# Side-chain swaps in an antibody Fv modelled against a DUF4843 domain-containing protein

The starting design is an antibody Fv whose heavy-chain (HC) and light-chain (LC) loops both rest on a DUF4843 domain-containing protein from Hymenobacteraceae. All structures and effects on binding described here are computed, not measured.

Target sequence: MIKKIGLFLCIGVSVLMSSCKNEEVIPNLDKEVRLNFPFEYWPSNKTQFELSPKYTHLIKFNKTNYSGLTSIKLYSAMATEVVGDTAELELFNITDNTAVANSLLMASTPSLSYQLVQSSNIINELPNKEIDLGIRLKSKKGQFVYARTPVLVLSRN

Starting design: VH: QVQLPESGPRLVKPSETLSLTCSVSGESISNKDYYWTWIRQHPGKGLEWIGNIFWDEIVLYSPSLKTRLTISIDTSKNQFYLRLNSATAADTAVYYCARRTMSAKVEYGDFDASVVWGQGTTVTVSS VL: DIVMTQSPLSLPVTPGEPASISCRSSQSLVVDEYNTSLDWYLQKPGQSPQLLIYLASNRASGVPDRFSGSGSGTYFTLKISRVEAEDVGVYYCMQVLRPPFTFGQGTKVEIK

Predicted starting complex, target first:
Amino acid sequence: MIKKIGLFLCIGVSVLMSSCKNEEVIPNLDKEVRLNFPFEYWPSNKTQFELSPKYTHLIKFNKTNYSGLTSIKLYSAMATEVVGDTAELELFNITDNTAVANSLLMASTPSLSYQLVQSSNIINELPNKEIDLGIRLKSKKGQFVYARTPVLVLSRN
Amino acid sequence: QVQLPESGPRLVKPSETLSLTCSVSGESISNKDYYWTWIRQHPGKGLEWIGNIFWDEIVLYSPSLKTRLTISIDTSKNQFYLRLNSATAADTAVYYCARRTMSAKVEYGDFDASVVWGQGTTVTVSS
Amino acid sequence: DIVMTQSPLSLPVTPGEPASISCRSSQSLVVDEYNTSLDWYLQKPGQSPQLLIYLASNRASGVPDRFSGSGSGTYFTLKISRVEAEDVGVYYCMQVLRPPFTFGQGTKVEIK
């Protein structure tokens, strides 16, 4: 039956005279919000960063829409095909046309052995405004590298 | 509706090149939402992955076939191709092309996947 | 290469009854805590394969809810809660974690 219960507030200043009452059950805020970049699998053999396709972007991301955040981190599963290469992946602020500082993920896991890699806390590297976010991927030495399921993880205490 | 008919010679002589075409209708092959796949099915056996070609023209090949195998695309004809050199009887199979997408449905955190297959074409490698 | 092993290879069924097919991988198919890279396909007689399940447990669009997938790591199960005549064919699991992507041998499901 019920999706999220709508918010009702006492209307008008006169209701501050304490006659209006409509208590709403507010859902507990999740300690962790996961924002998946919507693609499962991405290979590259390019030595320069390329932005993932438009349909994979997180559109209208705004960290100020999430109250009480203490951390934002980028995760991805990454692998390399051969020994000596490195997969490099980063969060890209499309709106401002710049990489998000400290978001670079690196993995050197040959034989396509996926390693889950995470960034440091990048909450302060993201602006307090609405932006579109994407993922960029490259191979350091131009052999095949792979990324899967990049996700932005927002955490609260 | 998206359709992926496969075409090419049904009989190939040993040592010759097996060449197949997947003709895409109902969607542009240059659409970045998809990647394109060749898969084959040997007589009385299961399915074998051959290779993928991606939106940025990166190609992944099956290692066992890689030295003989080329997958390519022609966006002006809305087609992608399989070329397998030095054919042997072991290459006798039904060959399928397919299109795969993995994308968000409506909201963050949800994935939707679909695969569209061609009808398959039988290729026999025989003297 | 990741070897995929299905059991049983032949599964006679009675319409209206449940059915279960297992698939084992020689290596873990886990990408992360939430994602396991396994597909299930059905190839009906005389037809091309069709996707049933992706990421081990998600039904593809248009697939009836009597189909469900489960499992993580190296062991996976496809269940049909109530088999229908149209469910006959060969079922394949496929790992899509890393090349070469590989299929199980198939499980032939037929009406008794």
């Amino acid at each position: 039956m019920i999706k999220k219960i709508g918010l009702f507030l006492c209307i008008g200043v006169s209701v501050l005279m304490s006659s209006c009452k409509n208590e709403e059950v507010i859902p507990n805020l999740d300690k962790e919000v996961r924002l998946n970049f919507p693609f499962e699998y991405w290979p590259s053999n390019k030595t320069q960063f390329e932005l993932s396709p438009k349909y994979t972007h997180l559109i209208k991301f705004n960290k100020t829409n999430y109250s009480g955040l203490t951390s934002i981190k980028l995760y991805s599963a990454m692998a390399t095909e051969v020994v000596g290469d490195t997969a490099e992946l980063e969060l890209f602020n499309i709106t401002d046309n710049t990489a998000v500082a400290n978001s670079l993920l690196m993995a050197s896991t040959p034989s396509l052995s996926y390693q889950l890699v995470q960034s440091s806390n990048i909450i302060n590297e993201l602006p307090n405004k609405e932006i579109d976010l994407g993922i960029r991927l490259k191979s350091k030495k131009g052999q095949f590298v792979y990324a899967r399921t990049p996700v932005l993880v927002l955490s609260r205490n | 509706q998206v359709q992926l008919p496969e075409s090419g010679p049904r009989l190939v002589k040993p040592s010759e090149t097996l060449s197949l075409t997947c003709s895409v209708s109902g969607e542009s092959i240059s659409n970045k939402d998809y990647y394109w796949t060749w898969i084959r099915q040997h007589p009385g056996k299961g399915l074998e992955w051959i290779g993928n070609i991606f939106w940025d023209e990166i190609v992944l090949y099956s290692p066992s076939l890689k030295t003989r195998l080329t997958i390519s695309i022609d966006t002006s004809k809305n087609q992608f191709y399989l070329r397998l050199n030095s054919a042997t009887a072991a290459d006798t199979a039904v060959y399928y092309c397919a299109r795969r997408t993995m994308s968000a449905k409506v909201e963050y955190g949800d994935f939707d996947a679909s695969v569209v297959w061609g009808q398959g074409t039988t290729v026999t490698v025989s003297s | 290469d990741i070897v995929m092993t299905q059991s049983p290879l032949s599964l006679p069924v009675t319409p209206g009854e449940p059915a279960s097919i297992s698939c084992r991988s020689s290596q873990s198919l886990v990408v992360d805590e939430y994602n396991t890279s396994l597909d299930w396909y059905l190839q009906k007689p005389g037809q091309s394969p069709q996707l049933l399940i992706y990421l081990a447990s998600n039904r593809a669009s248009g697939v009836p809810d009597r189909f469900s997938g489960s499992g993580s790591g190296t062991y996976f199960t496809l269940k049909i809660s109530r088999v229908e005549a149209e469910d006959v064919g060969v079922y394949y699991c496929m790992q899509v974690l890393r090349p070469p992507f590989t299929f199980g041998q198939g499980t032939k499901v037929e009406i008794k």

Numbering is sequential along each chain, and residues without an HC or LC label belong to the target. CDR-H1 lies against P53 and Y55, CDR-H2 covers Y41 to S44 and F144, and CDR-H3 runs along L35 to E40. The LC loops gather around L112, Y114, R148 and T149.

## HC F111Y

HC F111, in CDR-H3, packs against N36 and P38. The predicted effect of the swap on affinity is negligible. Tyrosine keeps the same contacts, so its hydroxyl appears to be tolerated without adding anything. The starting design remains the running best.

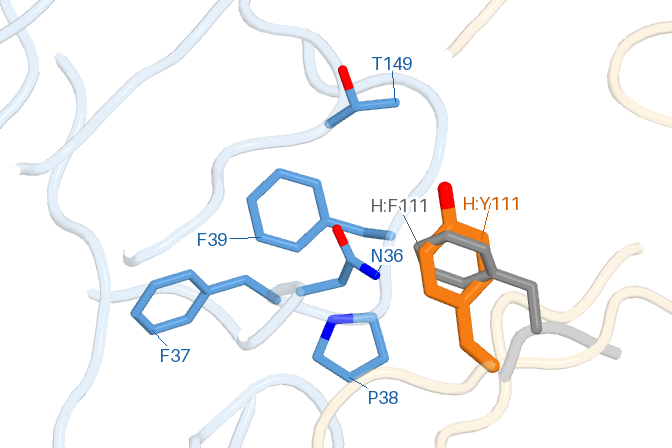
HC F111Y beside N36, P38 and F39, with the old side chain gray, the new one orange and target residues blue. These views use one predicted model apiece and draw its polar contacts as dashes; the text follows the consensus of the predictions, so the two can differ.

## HC F54L, HC G109E, LC V31T and LC N35D

HC F54 rests on Y41 and P43, HC G109 grazes N36, LC V31 meets R148, and LC N35 meets T149. Should these swaps be made, recognition of the target is predicted to deteriorate sharply. No reliable pose emerges. Losing an aromatic ring and adding acidic groups could both matter, but their effects cannot be separated. The swaps are dropped.

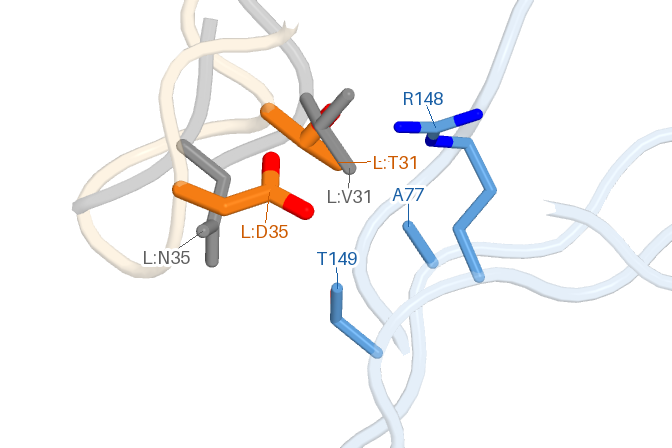
LC V31T and LC N35D with A77, R148 and T149.

## HC M102F

HC M102, in CDR-H3, lies against F39 and E40. The computed call for this swap is that binding is up by a large margin. Phenylalanine occupies a different patch, formed by W42, P53 and T56, where a flat ring probably fits well against tryptophan and proline. HC N52 also gains a hydrogen bond to Y41, and HC A104 a backbone hydrogen bond to P38. This design becomes the running best.

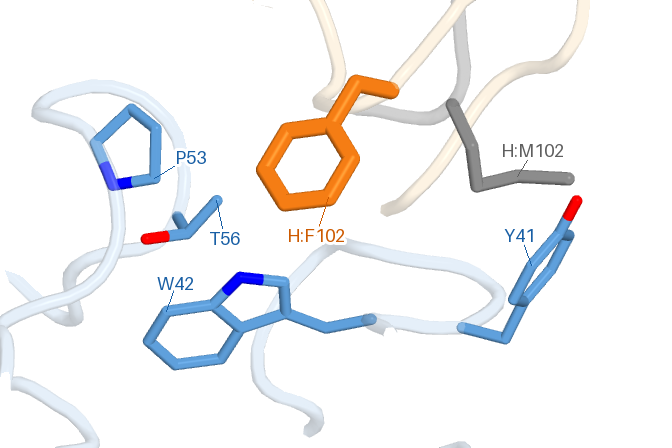
HC M102F with Y41, W42, P53 and T56, the old binder overlaid on the new pose.

## HC D56Y, HC Y108S, HC G109Y and LC D32Q

HC D56 sits near the like-charged E50, while HC Y108 and HC G109 only brush the target. LC D32 touches L116 and hydrogen-bonds to T149. Following these swaps, the modelled complex shows severely impaired binding. HC Y56 forms hydrogen bonds to W42 and the P43 backbone, HC Y109 packs against N36, and LC Q32 retains both partners. However, the pose shifts and HC F102 leaves W42 and P53, which may outweigh the new contacts. None of the swaps is kept.

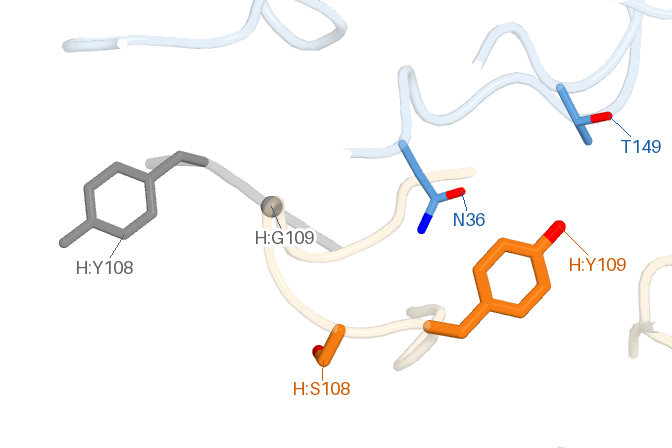
HC Y108S and HC G109Y with N36 and T149, the old binder overlaid on the new pose.

## HC V106I

HC V106, in CDR-H3, makes only glancing contact with Y55. For the isoleucine variant, predicted binding deteriorates. The larger side chain finds no lasting partner, a change too small to explain the result. Valine stays.

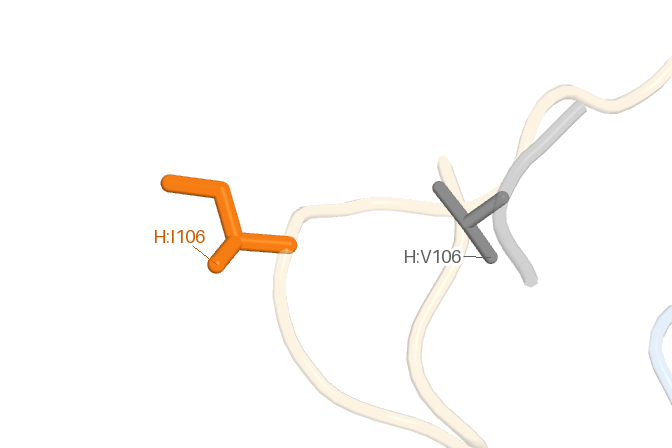
HC V106I, the old binder overlaid on the new pose, with no target residue close enough to draw.

## HC A113Y

HC A113, late in CDR-H3, has no persistent contact with the target. The computed binding call for this swap is a loss. Tyrosine just reaches E40, while HC F111 loses F39 and E40 and HC S103 loses Y55. The added bulk probably disturbs the loop, and alanine is retained.

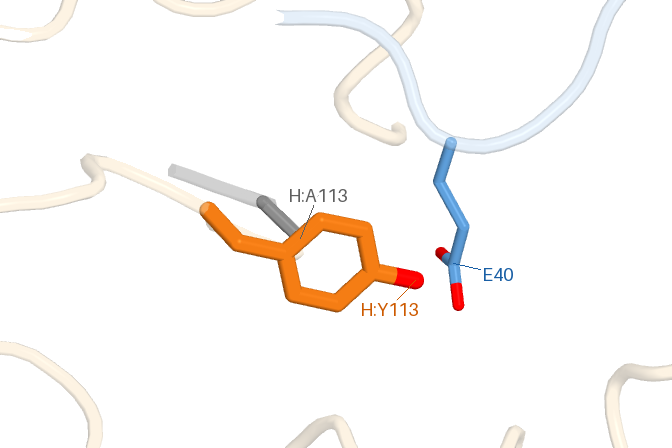
HC A113Y with E40.

## HC F54Y

HC F54, in CDR-H2, packs against Y41 and P43. The predicted effect of the swap on affinity is strongly detrimental. Tyrosine holds P43 but loses Y41, and the hydrogen bond from HC N52 to Y41 disappears. The site seems to leave little room for a hydroxyl, and a new hydrogen bond from HC Y35 to E40 does not compensate. Phenylalanine stays.

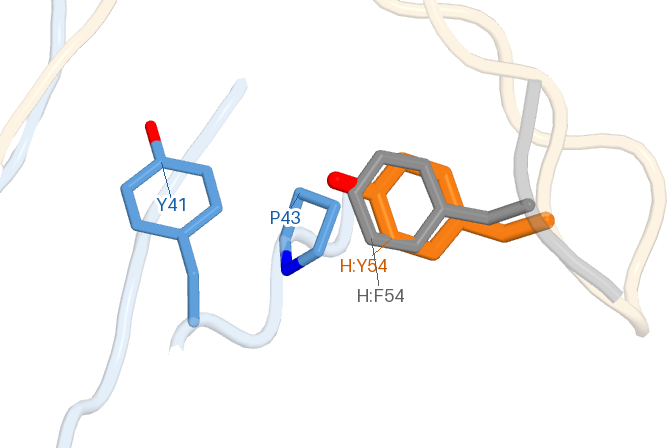
HC F54Y with Y41 and P43.

## HC I58L, HC R100I, LC N35F and LC F101I

HC I58 contacts P43, S44, K46 and F144, and HC R100 forms a salt bridge with E40. LC N35 touches T149, and LC F101 touches Y41. With these swaps, recognition is expected to deteriorate greatly. The Fv has no dependable placement. Removing the salt bridge and a ring beside Y41 are plausible causes, although neither is isolated here. The running best is unchanged.

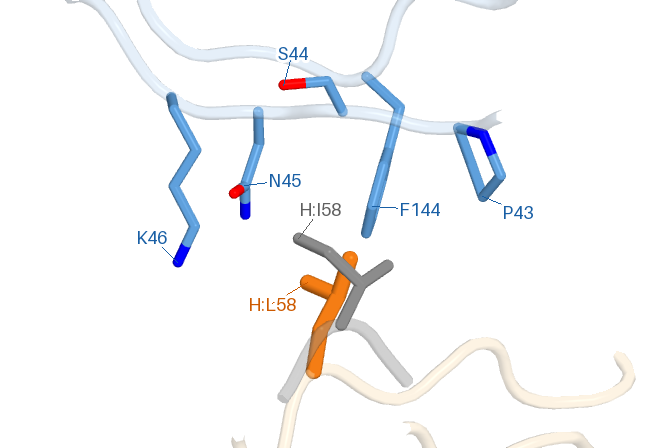
HC I58L with P43, S44, K46 and F144, the variant overlaid on the earlier pose.

## LC F101P

LC F101, in CDR-L3, packs against Y41. Here the call is that predicted binding is far down. Proline still touches Y41, but the pose shifts and HC F102 loses W42 and P53. A smaller ring with a constrained backbone probably supports this part of the interface poorly. The swap is discarded.

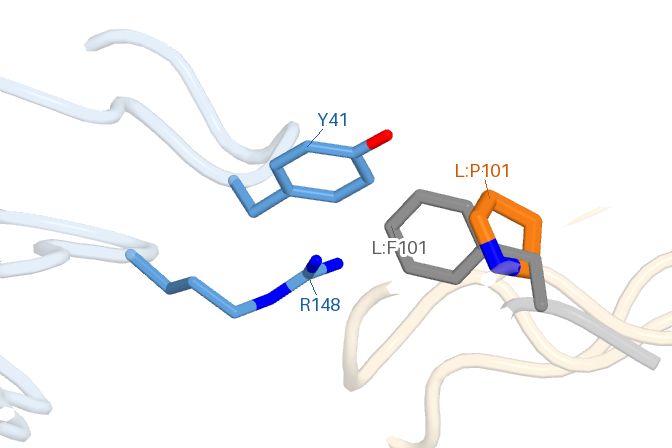
LC F101P with Y41 and R148.

## HC D56W

HC D56, in CDR-H2, lies close to E50, another acidic residue. Following the swap, the complex shows impaired binding in the model. Tryptophan makes no sustained contact, and CDR-H3 loses its backbone hydrogen bond to P38 along with the packing of HC F111 on F39 and E40. Removing a possible repulsion is apparently not enough, though the reason for the distant losses is unclear. Aspartate stays.

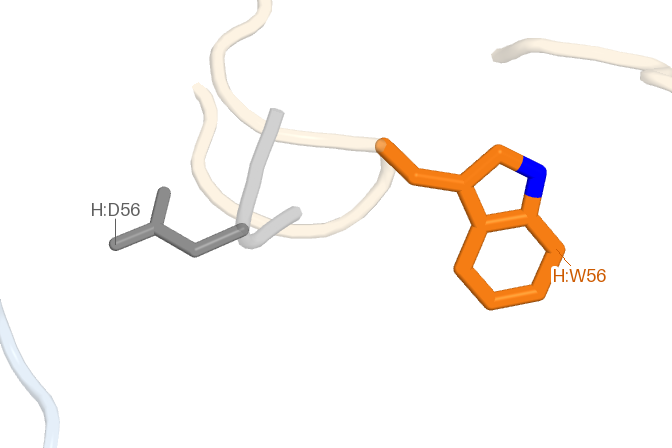
HC D56W, the old binder overlaid on the new pose, with no target residue near enough to show.

## HC Y35I, HC F54S, HC S103K and HC F111Y

HC Y35 and HC F54 both touch Y41, and the latter also touches P43. HC S103 meets Y55, and HC F111 meets F39 and E40. For this variant, predicted binding deteriorates drastically. The model settles on no convincing arrangement. Stripping two aromatic neighbours from Y41 is a likely contributor, but no single swap can be blamed. All are dropped.

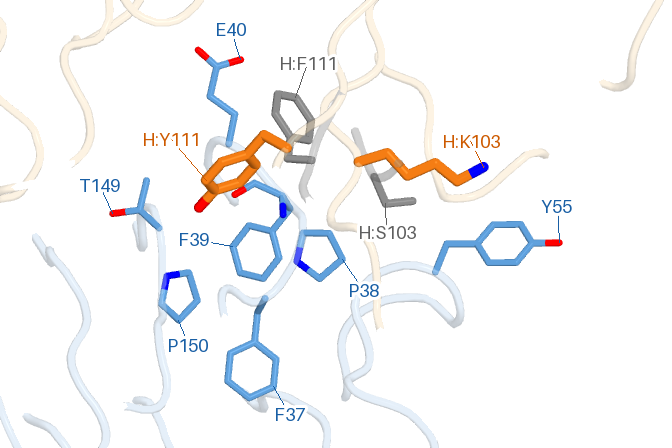
HC F111Y and HC S103K with P38, F39, E40 and Y55, the variant overlaid on the earlier pose.

## HC N52G, HC D56K, HC S103G and HC F111L

HC N52 hydrogen-bonds to Y41, HC D56 neighbours E50, HC S103 touches Y55, and HC F111 lies on F39 and E40. The computed binding call is a large loss. The pose is too uncertain to show whether lysine pairs with E50. The glycines remove side-chain contacts and may loosen their loops, although the cause is unresolved. The running best stands.

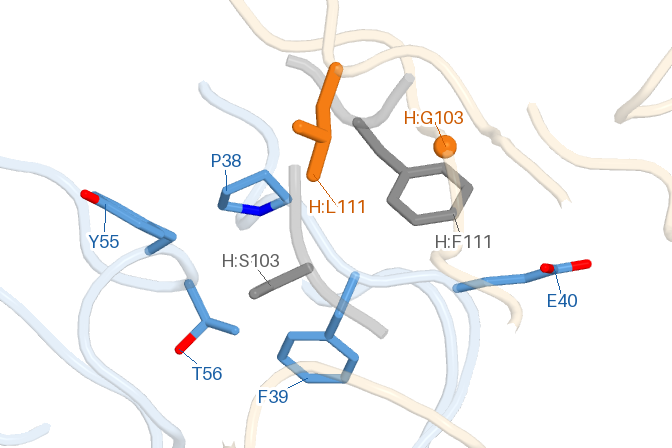
HC F111L and HC S103G with P38, F39, E40 and Y55, the variant overlaid on the earlier pose.

## HC D33L

HC D33, in CDR-H1, packs against Y55. The expected effect of the swap on affinity is detrimental. Leucine also touches Y55, but HC F102 withdraws from W42, P53 and T56 and moves to E40. Giving up that patch probably costs more than a hydrophobic neighbour for Y55 returns. The swap is not kept.

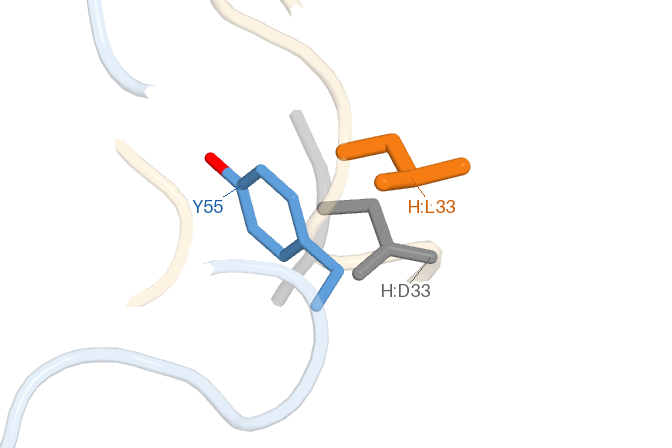
HC D33L with Y55.

## HC K32G, HC D33A, HC Y34F and HC F111Y

In CDR-H1, HC K32 touches P53, HC D33 touches Y55, and HC Y34 has no stable target contact. HC F111 lies on F39 and E40. Should these swaps be made, recognition is predicted to improve.

HC F34 now packs against F39, W42, P53 and T56, and both it and HC A33 hydrogen-bond to Y55 through the backbone. HC G32 loses contact, while HC F102 moves to P38 and E40, and HC Y111 to N36 and P38. Unlike in the HC D33L design, another ring fills the patch that HC F102 vacates. The smaller residues may let CDR-H1 approach more closely, but credit belongs to the swaps as a set. This design becomes the running best.

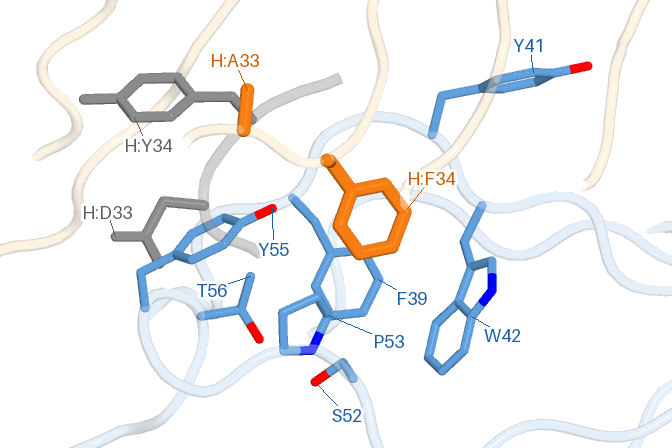
HC Y34F and HC D33A with F39, W42, P53, Y55 and T56, the old binder overlaid on the new pose.

## HC L60A

HC L60, in CDR-H2, spans Y41, P43 and F144. The call for this swap is that modelled binding is down. Alanine appears too short to cover this hydrophobic surface and holds none of those contacts. HC I58 also loses K46, and HC A33 loses its hydrogen bond to Y55. Leucine is retained.

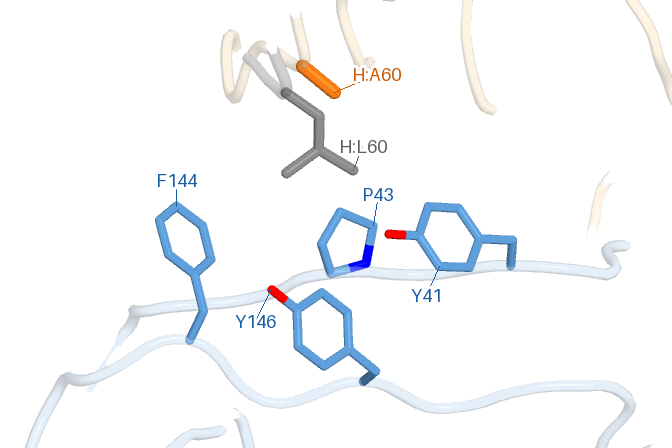
HC L60A with Y41, P43, F144 and Y146.

## HC R100E

HC R100, in CDR-H3, forms a salt bridge with E40. Following the swap, the complex is predicted to show greatly impaired binding. Glutamate has no lasting target contact, probably because attraction to E40 has become repulsion. The pose shifts and HC F34 loses F39 and W42, although HC F102 returns to W42 and P53. Arginine stays.

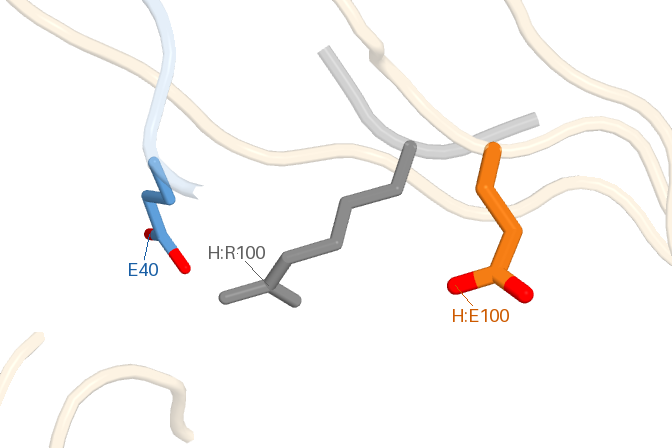
HC R100E with E40.

## The final design and what the target favors

The best design overall carries HC K32G, HC D33A, HC Y34F, HC M102F and HC F111Y, with the LC unchanged. Its interface is modelled with confidence, and its predicted binding is far better than that of the starting design.

Final design: VH: QVQLPESGPRLVKPSETLSLTCSVSGESISNGAFYWTWIRQHPGKGLEWIGNIFWDEIVLYSPSLKTRLTISIDTSKNQFYLRLNSATAADTAVYYCARRTFSAKVEYGDYDASVVWGQGTTVTVSS VL: DIVMTQSPLSLPVTPGEPASISCRSSQSLVVDEYNTSLDWYLQKPGQSPQLLIYLASNRASGVPDRFSGSGSGTYFTLKISRVEAEDVGVYYCMQVLRPPFTFGQGTKVEIK

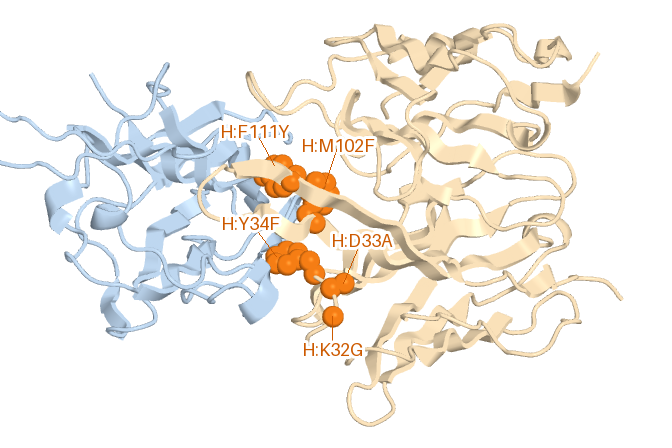
The whole final complex, with the target pale blue, the binder pale orange and side chains that differ from the start as orange spheres.

The predictions favor an aromatic ring on the W42, P53 and T56 patch, supplied first by HC F102 and finally by HC F34, which is preceded by small residues and accompanied by backbone hydrogen bonds to Y55. Around Y41, P43 and F144, they favor phenylalanine at HC 54 and LC 101 and a hydrophobic side chain of leucine's reach at HC 60. E40 is best matched by a positive partner, HC R100.

HC 111 accepts phenylalanine or tyrosine. HC D56 is worth keeping despite its proximity to E50, and it forms a salt bridge with K46 in the final model. The LC contacts with L112, Y114 and R148 persist, but their individual value is untested.

The predictions disfavor a hydroxyl on HC F54, proline at LC 101, alanine at HC 60, an acid at HC 100 and leucine at HC 33. They also argue against extra bulk at HC 56, HC 106 and HC 113, where larger side chains tried alone find little or nothing to touch.